# A nanobody against a Chlamydiota ferredoxin-type protein

The surface this nanobody covers combines short strands, the edge of a helix and several loops, with hydrophobic side chains lying among charged ones. It belongs to a 2Fe-2S ferredoxin-type domain-containing protein from Chlamydiota.

Target sequence: MVKIKFHQAQKELNVSSGSEFLDIPGLPIQFGCKHGTCGTCSIRILCGMENLTKISPREGQTLKQKDLDPTHRLACQCAINGPVEIF

Starting nanobody: QVQLVETGGGLVQAGGSLRLSCAASGSISSVLLYGWFRQAPGKEREFVATIFVSDGATYYADSVKGRFTISRDNGKNMVYLQMHSLKPEDTAIYYCAANTIDYSEGGTYKTYWGQGTQVTVSS

This is the structural model for those sequences.
């Protein structure tokens, strides 16, 4: 089990390692297209960036188009493999 | 590789102030954010504060908000944590951390940690 902590929403969850954010019920995240193109699911990582899946070229292009640096991720493109703390 | 060295810890009475410093060296151009974390005996390491390099934005744990301030010396390799109104529950080893991204490894993130500096707040 790995911990996800949301500081703004003040919520913590414990999930199985390898869980995709799209498949985790109850996240305080809005999802839109779920394909990494609209940017609605953007989150900013405070700690544990190395515990998320690598940024793909598509995700990187969307972040750049939205003027978001790589401290941001698109949650719909992420799986979690260790503790992560999100703004 | 990034190296981080914390200084400024010590013993202080409740209500007192301390300023922690973190000297960063090495491949610091790849750093995306700096953070302060702390670990009390028998507890897990917990987030204290983060400052983002790109926009200077800062974030704090609720337990320290309004009492602690993270800052950087712009263009220099120094990160600070100014602590005011210290409480016995702030007693911990404080660690400086840096997160980096390496695109040559397909967008790989890495975290570097300092050795820590002890802060002890007496009642």

Numbering runs sequentially along each chain and follows no antibody scheme. Target R44, L46 and C47 lie on a strand, M49 and E50 in a helix, and K54, I55 and D67 through T71 in loops. Every structure and change in binding described here is computed, not measured.

Each round modifies the running best, initially the starting nanobody. All substitutions are in the binder.

## CDR1 at the strand and the P70 loop

Round 1 makes L33Q in CDR1, where the leucine only grazes target I45, L46, M49 and T71. The L33Q form is predicted to grip the target far more tightly, and it becomes the running best. The glutamine hydrogen bonds to the backbone of target L46, so a loosely placed hydrocarbon has probably given way to a useful polar anchor. Elsewhere some contacts fade, but binder F47 now packs against target C47, and binder G107 forms a backbone hydrogen bond with target I55.

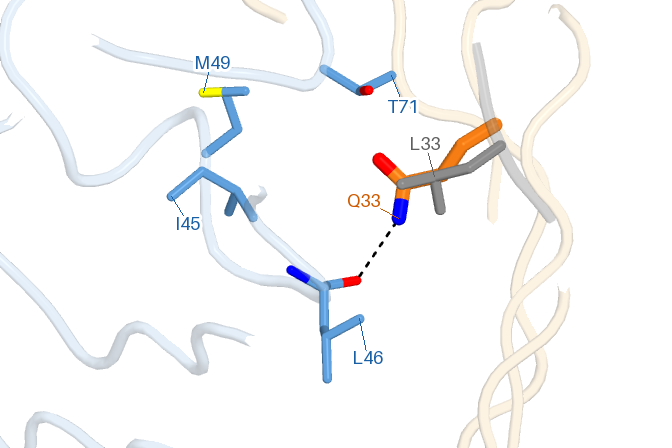
L33Q beside target I45, L46, M49 and T71, with the old side chain gray, the new one orange and the target's residues blue. In every panel, a dashed line is a polar contact in that particular model; only those that persist from model to model count as bonds in the text.

Round 2 makes L32F next door, replacing a leucine that rests on target P70. Built from the running best, this variant is computed to be a much weaker binder and is dropped. The ring touches both P70 and T71, but the binder's G107 bond disappears. Its bulk may disturb how the neighboring loops settle.

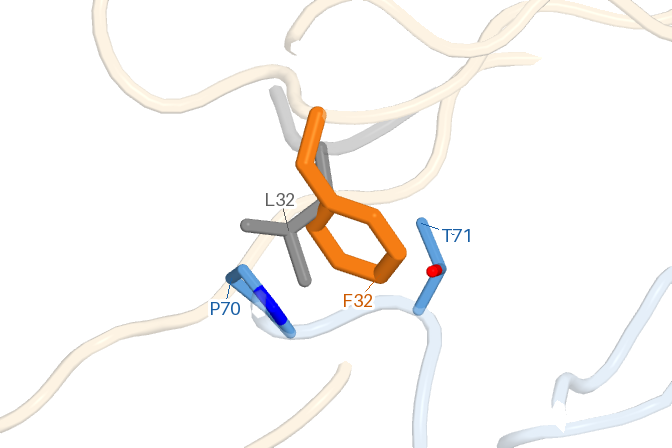
L32F beside target P70 and T71.

## CDR2 and CDR3 around the helix

Round 3 combines T50I in CDR2 with E105Q and Y109M in CDR3. Binder T50 and E105 lightly touch target L46 and K54, respectively. Binder Y109 lies against target M49, I55 and R73 and hydrogen bonds to the P70 backbone. The predicted binding call is a large loss, so none is kept. The isoleucine packs against L46 and the glutamine stays peripheral, while the methionine retains only M49 and I55. Losing the tyrosine's contacts is a plausible cause, though the substitutions cannot be separated.

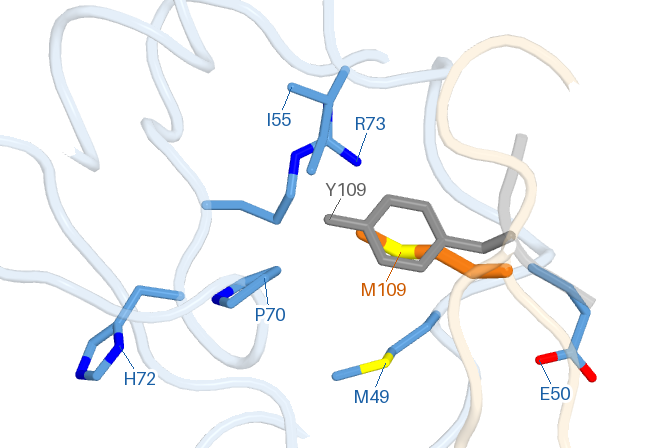
Y109M among target M49, E50, I55, P70, H72 and R73.

Round 4 makes T111E in CDR3, whose threonine hydrogen bonds to target E50. With T111E in place, the modelled binder underperforms the running best and is set aside. The glutamate sits against E50, exchanging a hydrogen bond for two neighboring negative charges that likely repel.

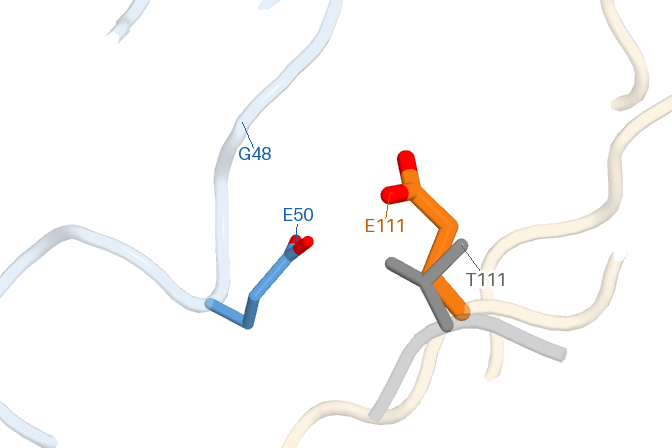
T111E beside target G48 and E50.

## Contacts with the strand and the rim

Round 5 makes Q33N, shortening the side chain that bonds to the backbone of target L46. Predicted binding deteriorates, and glutamine stays. Asparagine makes the same bond, but the binder's F47 contact with target C47 and its G107 bond are lost. Perhaps the shorter amide reaches the strand only by shifting the binder.

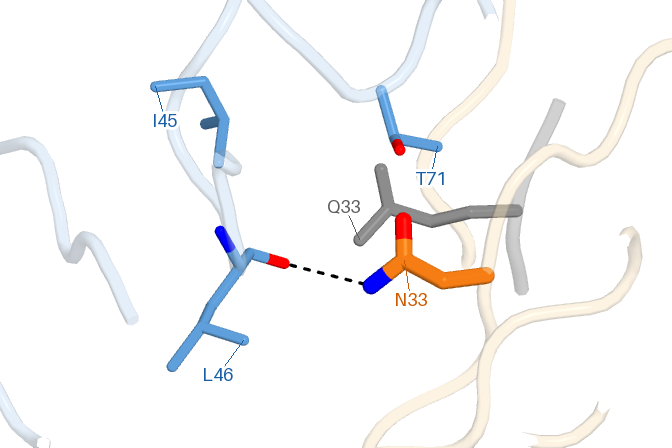
Q33N beside target I45, L46 and T71.

Round 6 makes Y103F, removing the hydroxyl from a CDR3 tyrosine that brushes target P70. In a word, the prediction is worse, so tyrosine stays. Phenylalanine touches P70 just as lightly, which leaves the result unexplained locally. The effect may be indirect, since binder G107 loses its bond and binder Y109 leaves target R73.

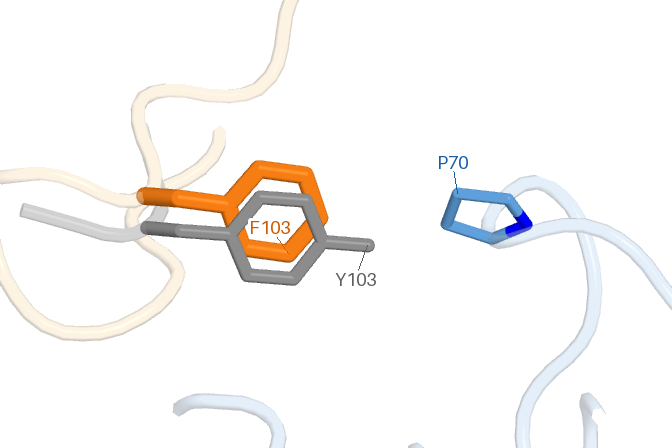
Y103F beside target P70.

Round 7 makes A57S in CDR2, where alanine sits at the fringe of target R44. The A57S form is expected to grip about as tightly as the running best and is not adopted. Serine gains a hydrogen bond to R44, while binder F47 leaves target C47. An exposed hydrogen bond often earns little because water offers the same interaction, and that may apply here.

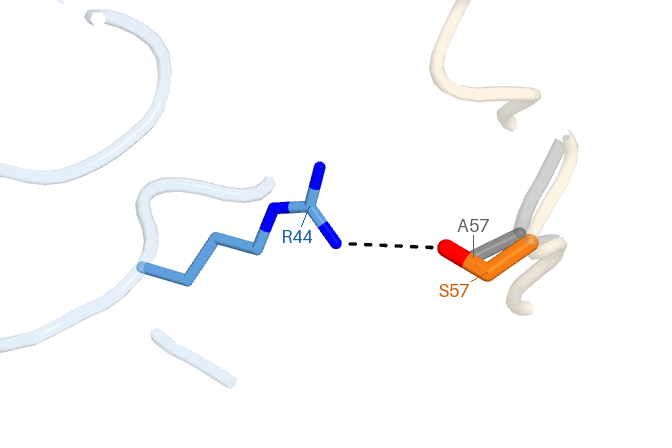
A57S beside target R44.

## CDR3 between the helix and the loops

Round 8 makes Y109Q alone, replacing the tyrosine that spans target M49, I55 and R73 and bonds to the P70 backbone. Toward the target, this variant is predicted to be much the weaker binder, and it is discarded. Glutamine keeps the hydrogen bond and the M49 contact but loses I55 and R73. The bond alone appears insufficient without the ring's broad packing surface.

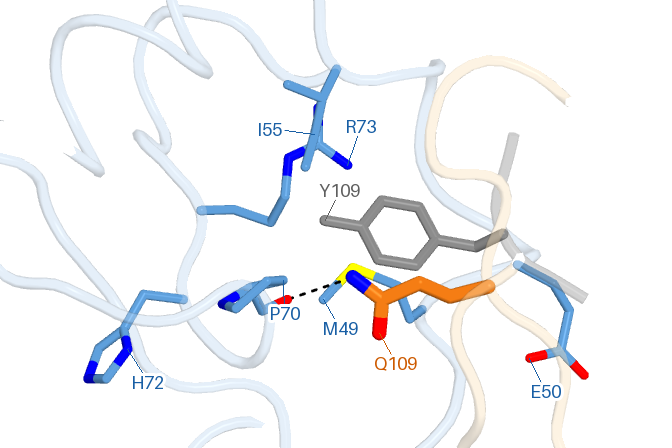
Y109Q among target M49, E50, I55, P70, H72 and R73.

Round 9 combines T50Y, G106E and Y109F. Binder T50 grazes target L46, binder G106 grazes target K54 and I55, and binder Y109 supplies the packing and hydrogen bond just described. The computed binding call is a large loss, and the set is dropped. No reliable bound arrangement emerges, so contacts cannot be assigned. Crowding at position 50, loss of glycine's flexibility and removal of the tyrosine hydroxyl are all possible causes.

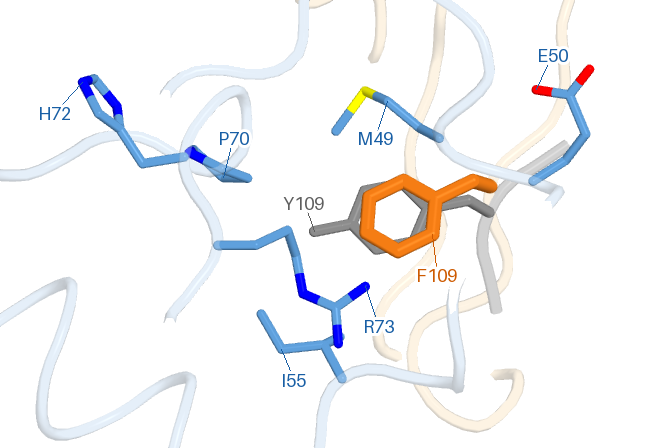
Y109F with target M49, E50, I55, P70, H72 and R73.

Round 10 makes G106D at that same glycine near target K54 and I55. With it, the binder is predicted to underperform the running best, so glycine remains. Aspartate merely brushes I55 and forms no salt bridge with K54, while neighboring binder G107 loses its backbone bond. Glycine may permit a turn that a side chain makes less comfortable.

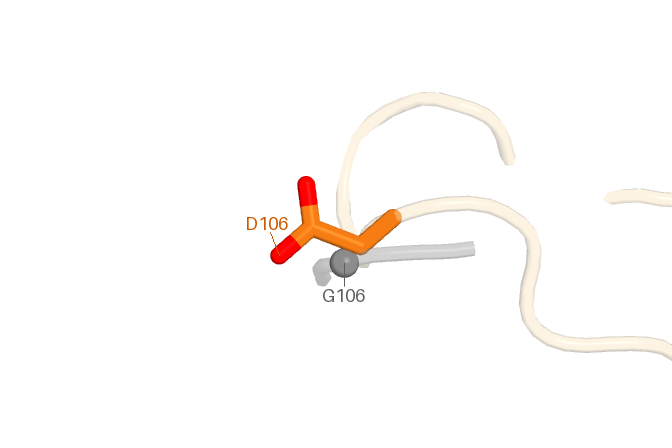
G106D, with no target residue close enough to be drawn.

## CDR2 over target R44

Round 11 combines F52L and D55N in CDR2 with T108S in CDR3. Binder F52 covers target R44, L46 and T71, binder D55 forms a salt bridge with R44, and binder T108 skims target K54. Modelled binding deteriorates, and none is carried forward. Leucine loses L46, asparagine has no lasting contact, and serine remains marginal. Binder Q33 also moves from the L46 backbone to R44 and T71. Reduced packing and the missing charge pair could both contribute.

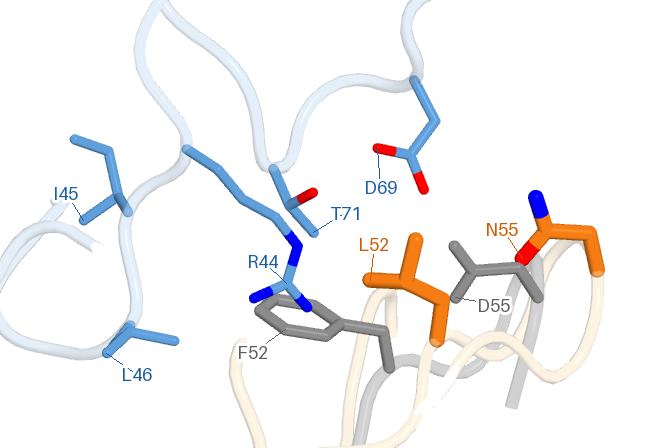
F52L and D55N near target R44, I45, L46, D69 and T71.

Round 12 makes F52N alone, replacing the ring over target R44, L46 and T71. The predicted verdict is much worse, and phenylalanine stays. Asparagine hydrogen bonds to R44 but gives up the packing against all of these residues. This patch seems to need a broad nonpolar cover more than another polar partner.

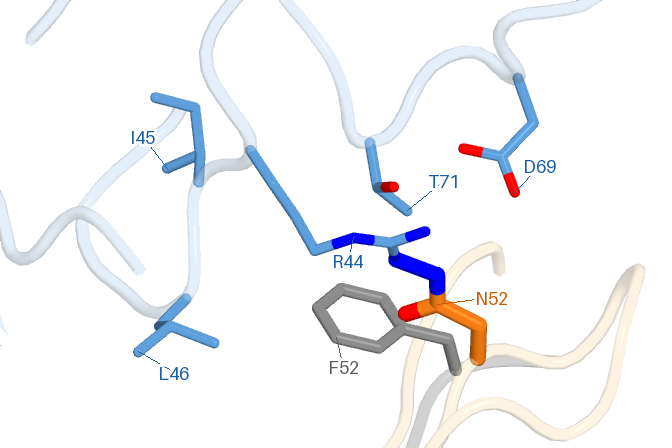
F52N near target R44, I45, L46, D69 and T71.

## The loops at K54 and P70

Round 13 makes E105D, shortening a CDR3 glutamate that lightly touches target K54. The E105D form is computed to grip less tightly and is not kept. A hydrogen bond involving backbone forms between D105 and K54, but the bond from binder G107 to target I55 disappears. The loop may have traded one attachment for a less useful one.

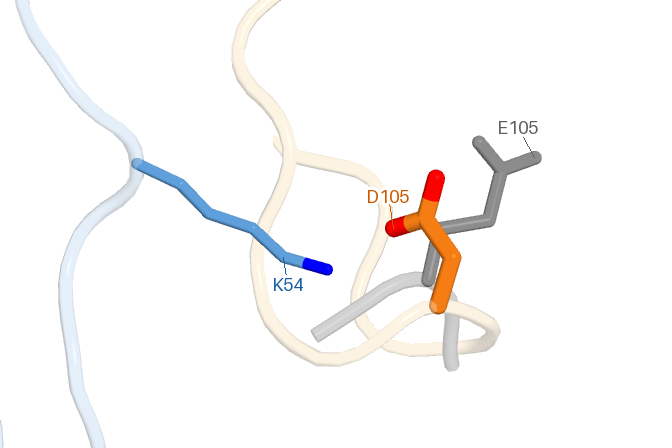
E105D beside target K54.

Round 14 combines L32S, Y59F and I101V, one in each CDR. Binder L32 and I101 both rest on target P70, while binder Y59 lies against target L46 and F87. This variant is predicted to be a far weaker binder and is dropped. Serine only skims P70 and T71, phenylalanine keeps F87 but loses L46, and valine still meets P70. Thinner packing is a likely cause, with no single substitution clearly responsible.

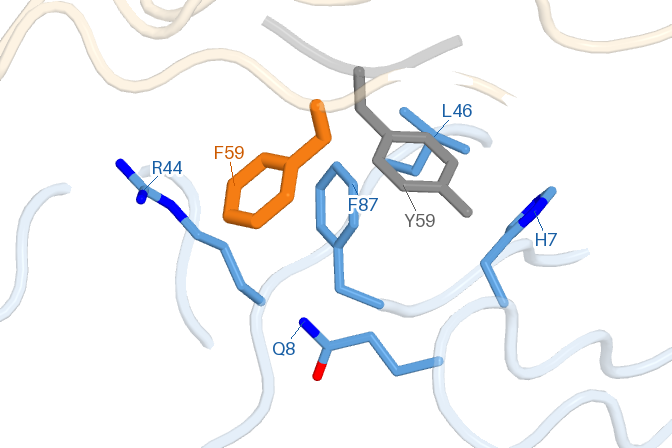
Y59F near target H7, Q8, R44, L46 and F87.

Round 15 makes L32A alone, trimming the leucine on target P70. The predicted binding call is a large loss, so leucine remains. Alanine leaves P70 and only grazes T71, and binder Y109 loses its bond to the P70 backbone. Together with L32F, this suggests that the site needs leucine's particular size and shape.

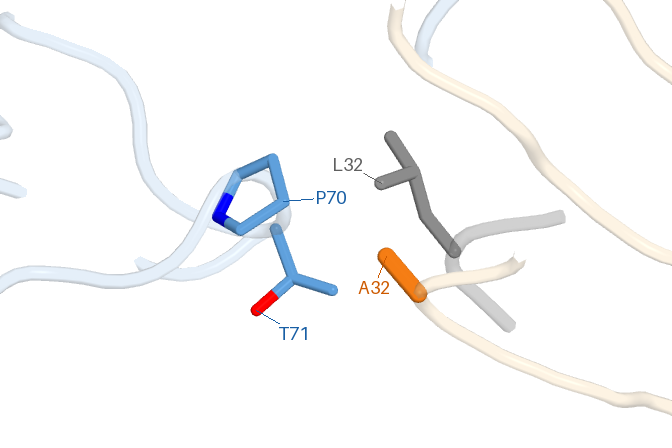
L32A beside target P70 and T71.

## The acidic loop, the helix and the strand

Round 16 combines S54R in CDR2 with D102S and K110R in CDR3. Binder S54 touches and hydrogen bonds to target D69, while binder D102 and K110 have no lasting target contact. The modelled binder outperforms the running best and replaces it, with all three substitutions. Binder R54 stays against D69 and reaches target D67 for a salt bridge, and binder Y109 adds packing on target P70. A long cation suits this acidic loop, but S102 and R110, though still out of contact, could help through charge or loop shape.

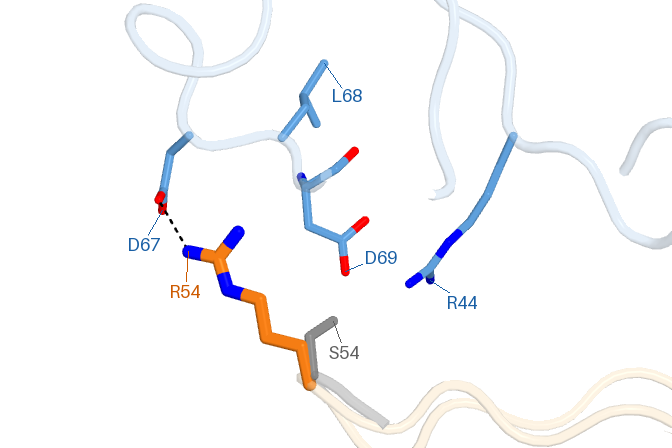
S54R near target R44, D67, L68 and D69.

Round 17 makes N99T in CDR3, where asparagine just reaches target M49. Predicted binding improves, and this becomes the running best. Threonine touches M49 no more firmly, but binder Q33 gains a hydrogen bond to the backbone of target I45. The benefit may come from positioning that glutamine.

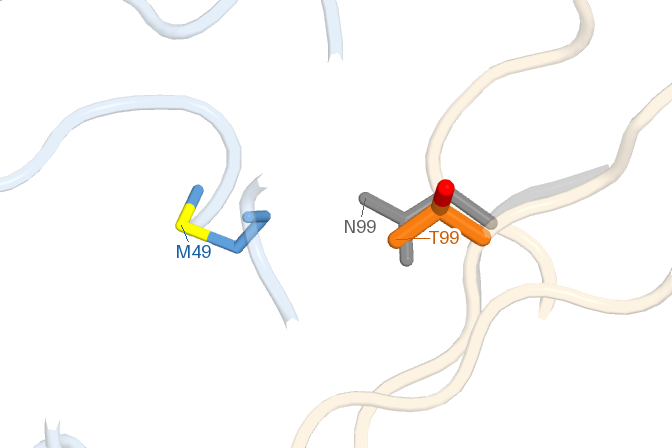
N99T beside target M49.

Round 18 makes T50M, replacing a threonine that now packs against target L46. In a word, the computed result is worse, and threonine stays. Methionine also meets L46, but binder F47, G107 and Y109 lose their contacts with target C47, I55 and R73, respectively. The longer side chain may push the surfaces out of register.

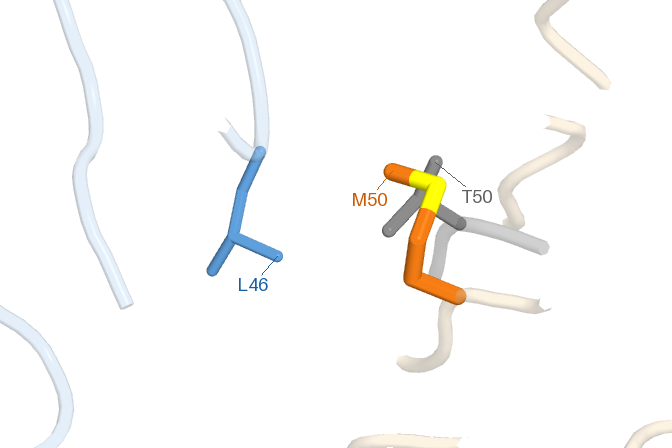
T50M beside target L46.

## What this target wants

The overall best is the round 17 design, carrying L33Q, S54R, N99T, D102S and K110R. It is predicted to bind far better than the start, and its modelled interface is a confident one.

Final nanobody: QVQLVETGGGLVQAGGSLRLSCAASGSISSVLQYGWFRQAPGKEREFVATIFVRDGATYYADSVKGRFTISRDNGKNMVYLQMHSLKPEDTAIYYCAATTISYSEGGTYRTYWGQGTQVTVSS

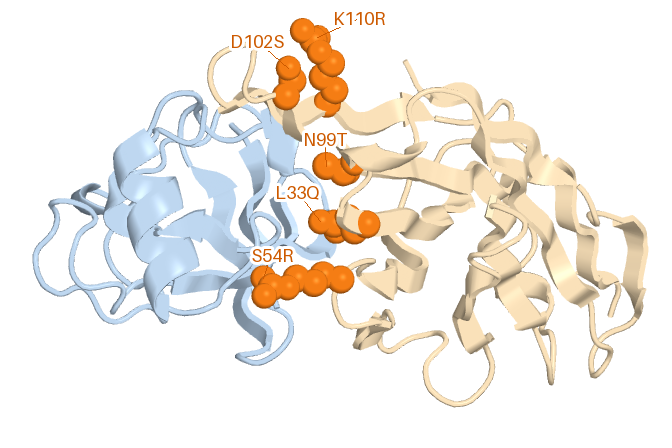
The whole final complex, with the target pale blue, the binder pale orange and side chains that differ from the start shown as orange spheres.

The predictions favor well-fitted packing held in place by polar anchors. On the binder, that means leucine at 32 against target P70 and T71, phenylalanine at 52 over target R44, L46 and T71, and tyrosine at 109 across target M49, I55, P70 and R73. Glutamine at 33 reaches the backbone of target I45 and L46, apparently helped by threonine at 99. Compact threonine at 50 suits target L46, with binder F37, F47 and Y59 adding aromatic cover along the strand.

Around this core, the favored design pairs binder R54 with target D67 and binder D55 with target R44, although neither substitution site was tested alone. It also keeps neutral T111 beside target E50, and the glycines at 106 and 107 where CDR3 meets the backbone of target I55.

The predictions argue against an acid facing target E50, resizing binder L32, shortening Q33 or lengthening T50. They also disfavor altering the CDR3 stretch at Y103, E105 and G106, however light its contacts look, and replacing the rings at 52 and 109 with polar side chains, even ones that make a hydrogen bond.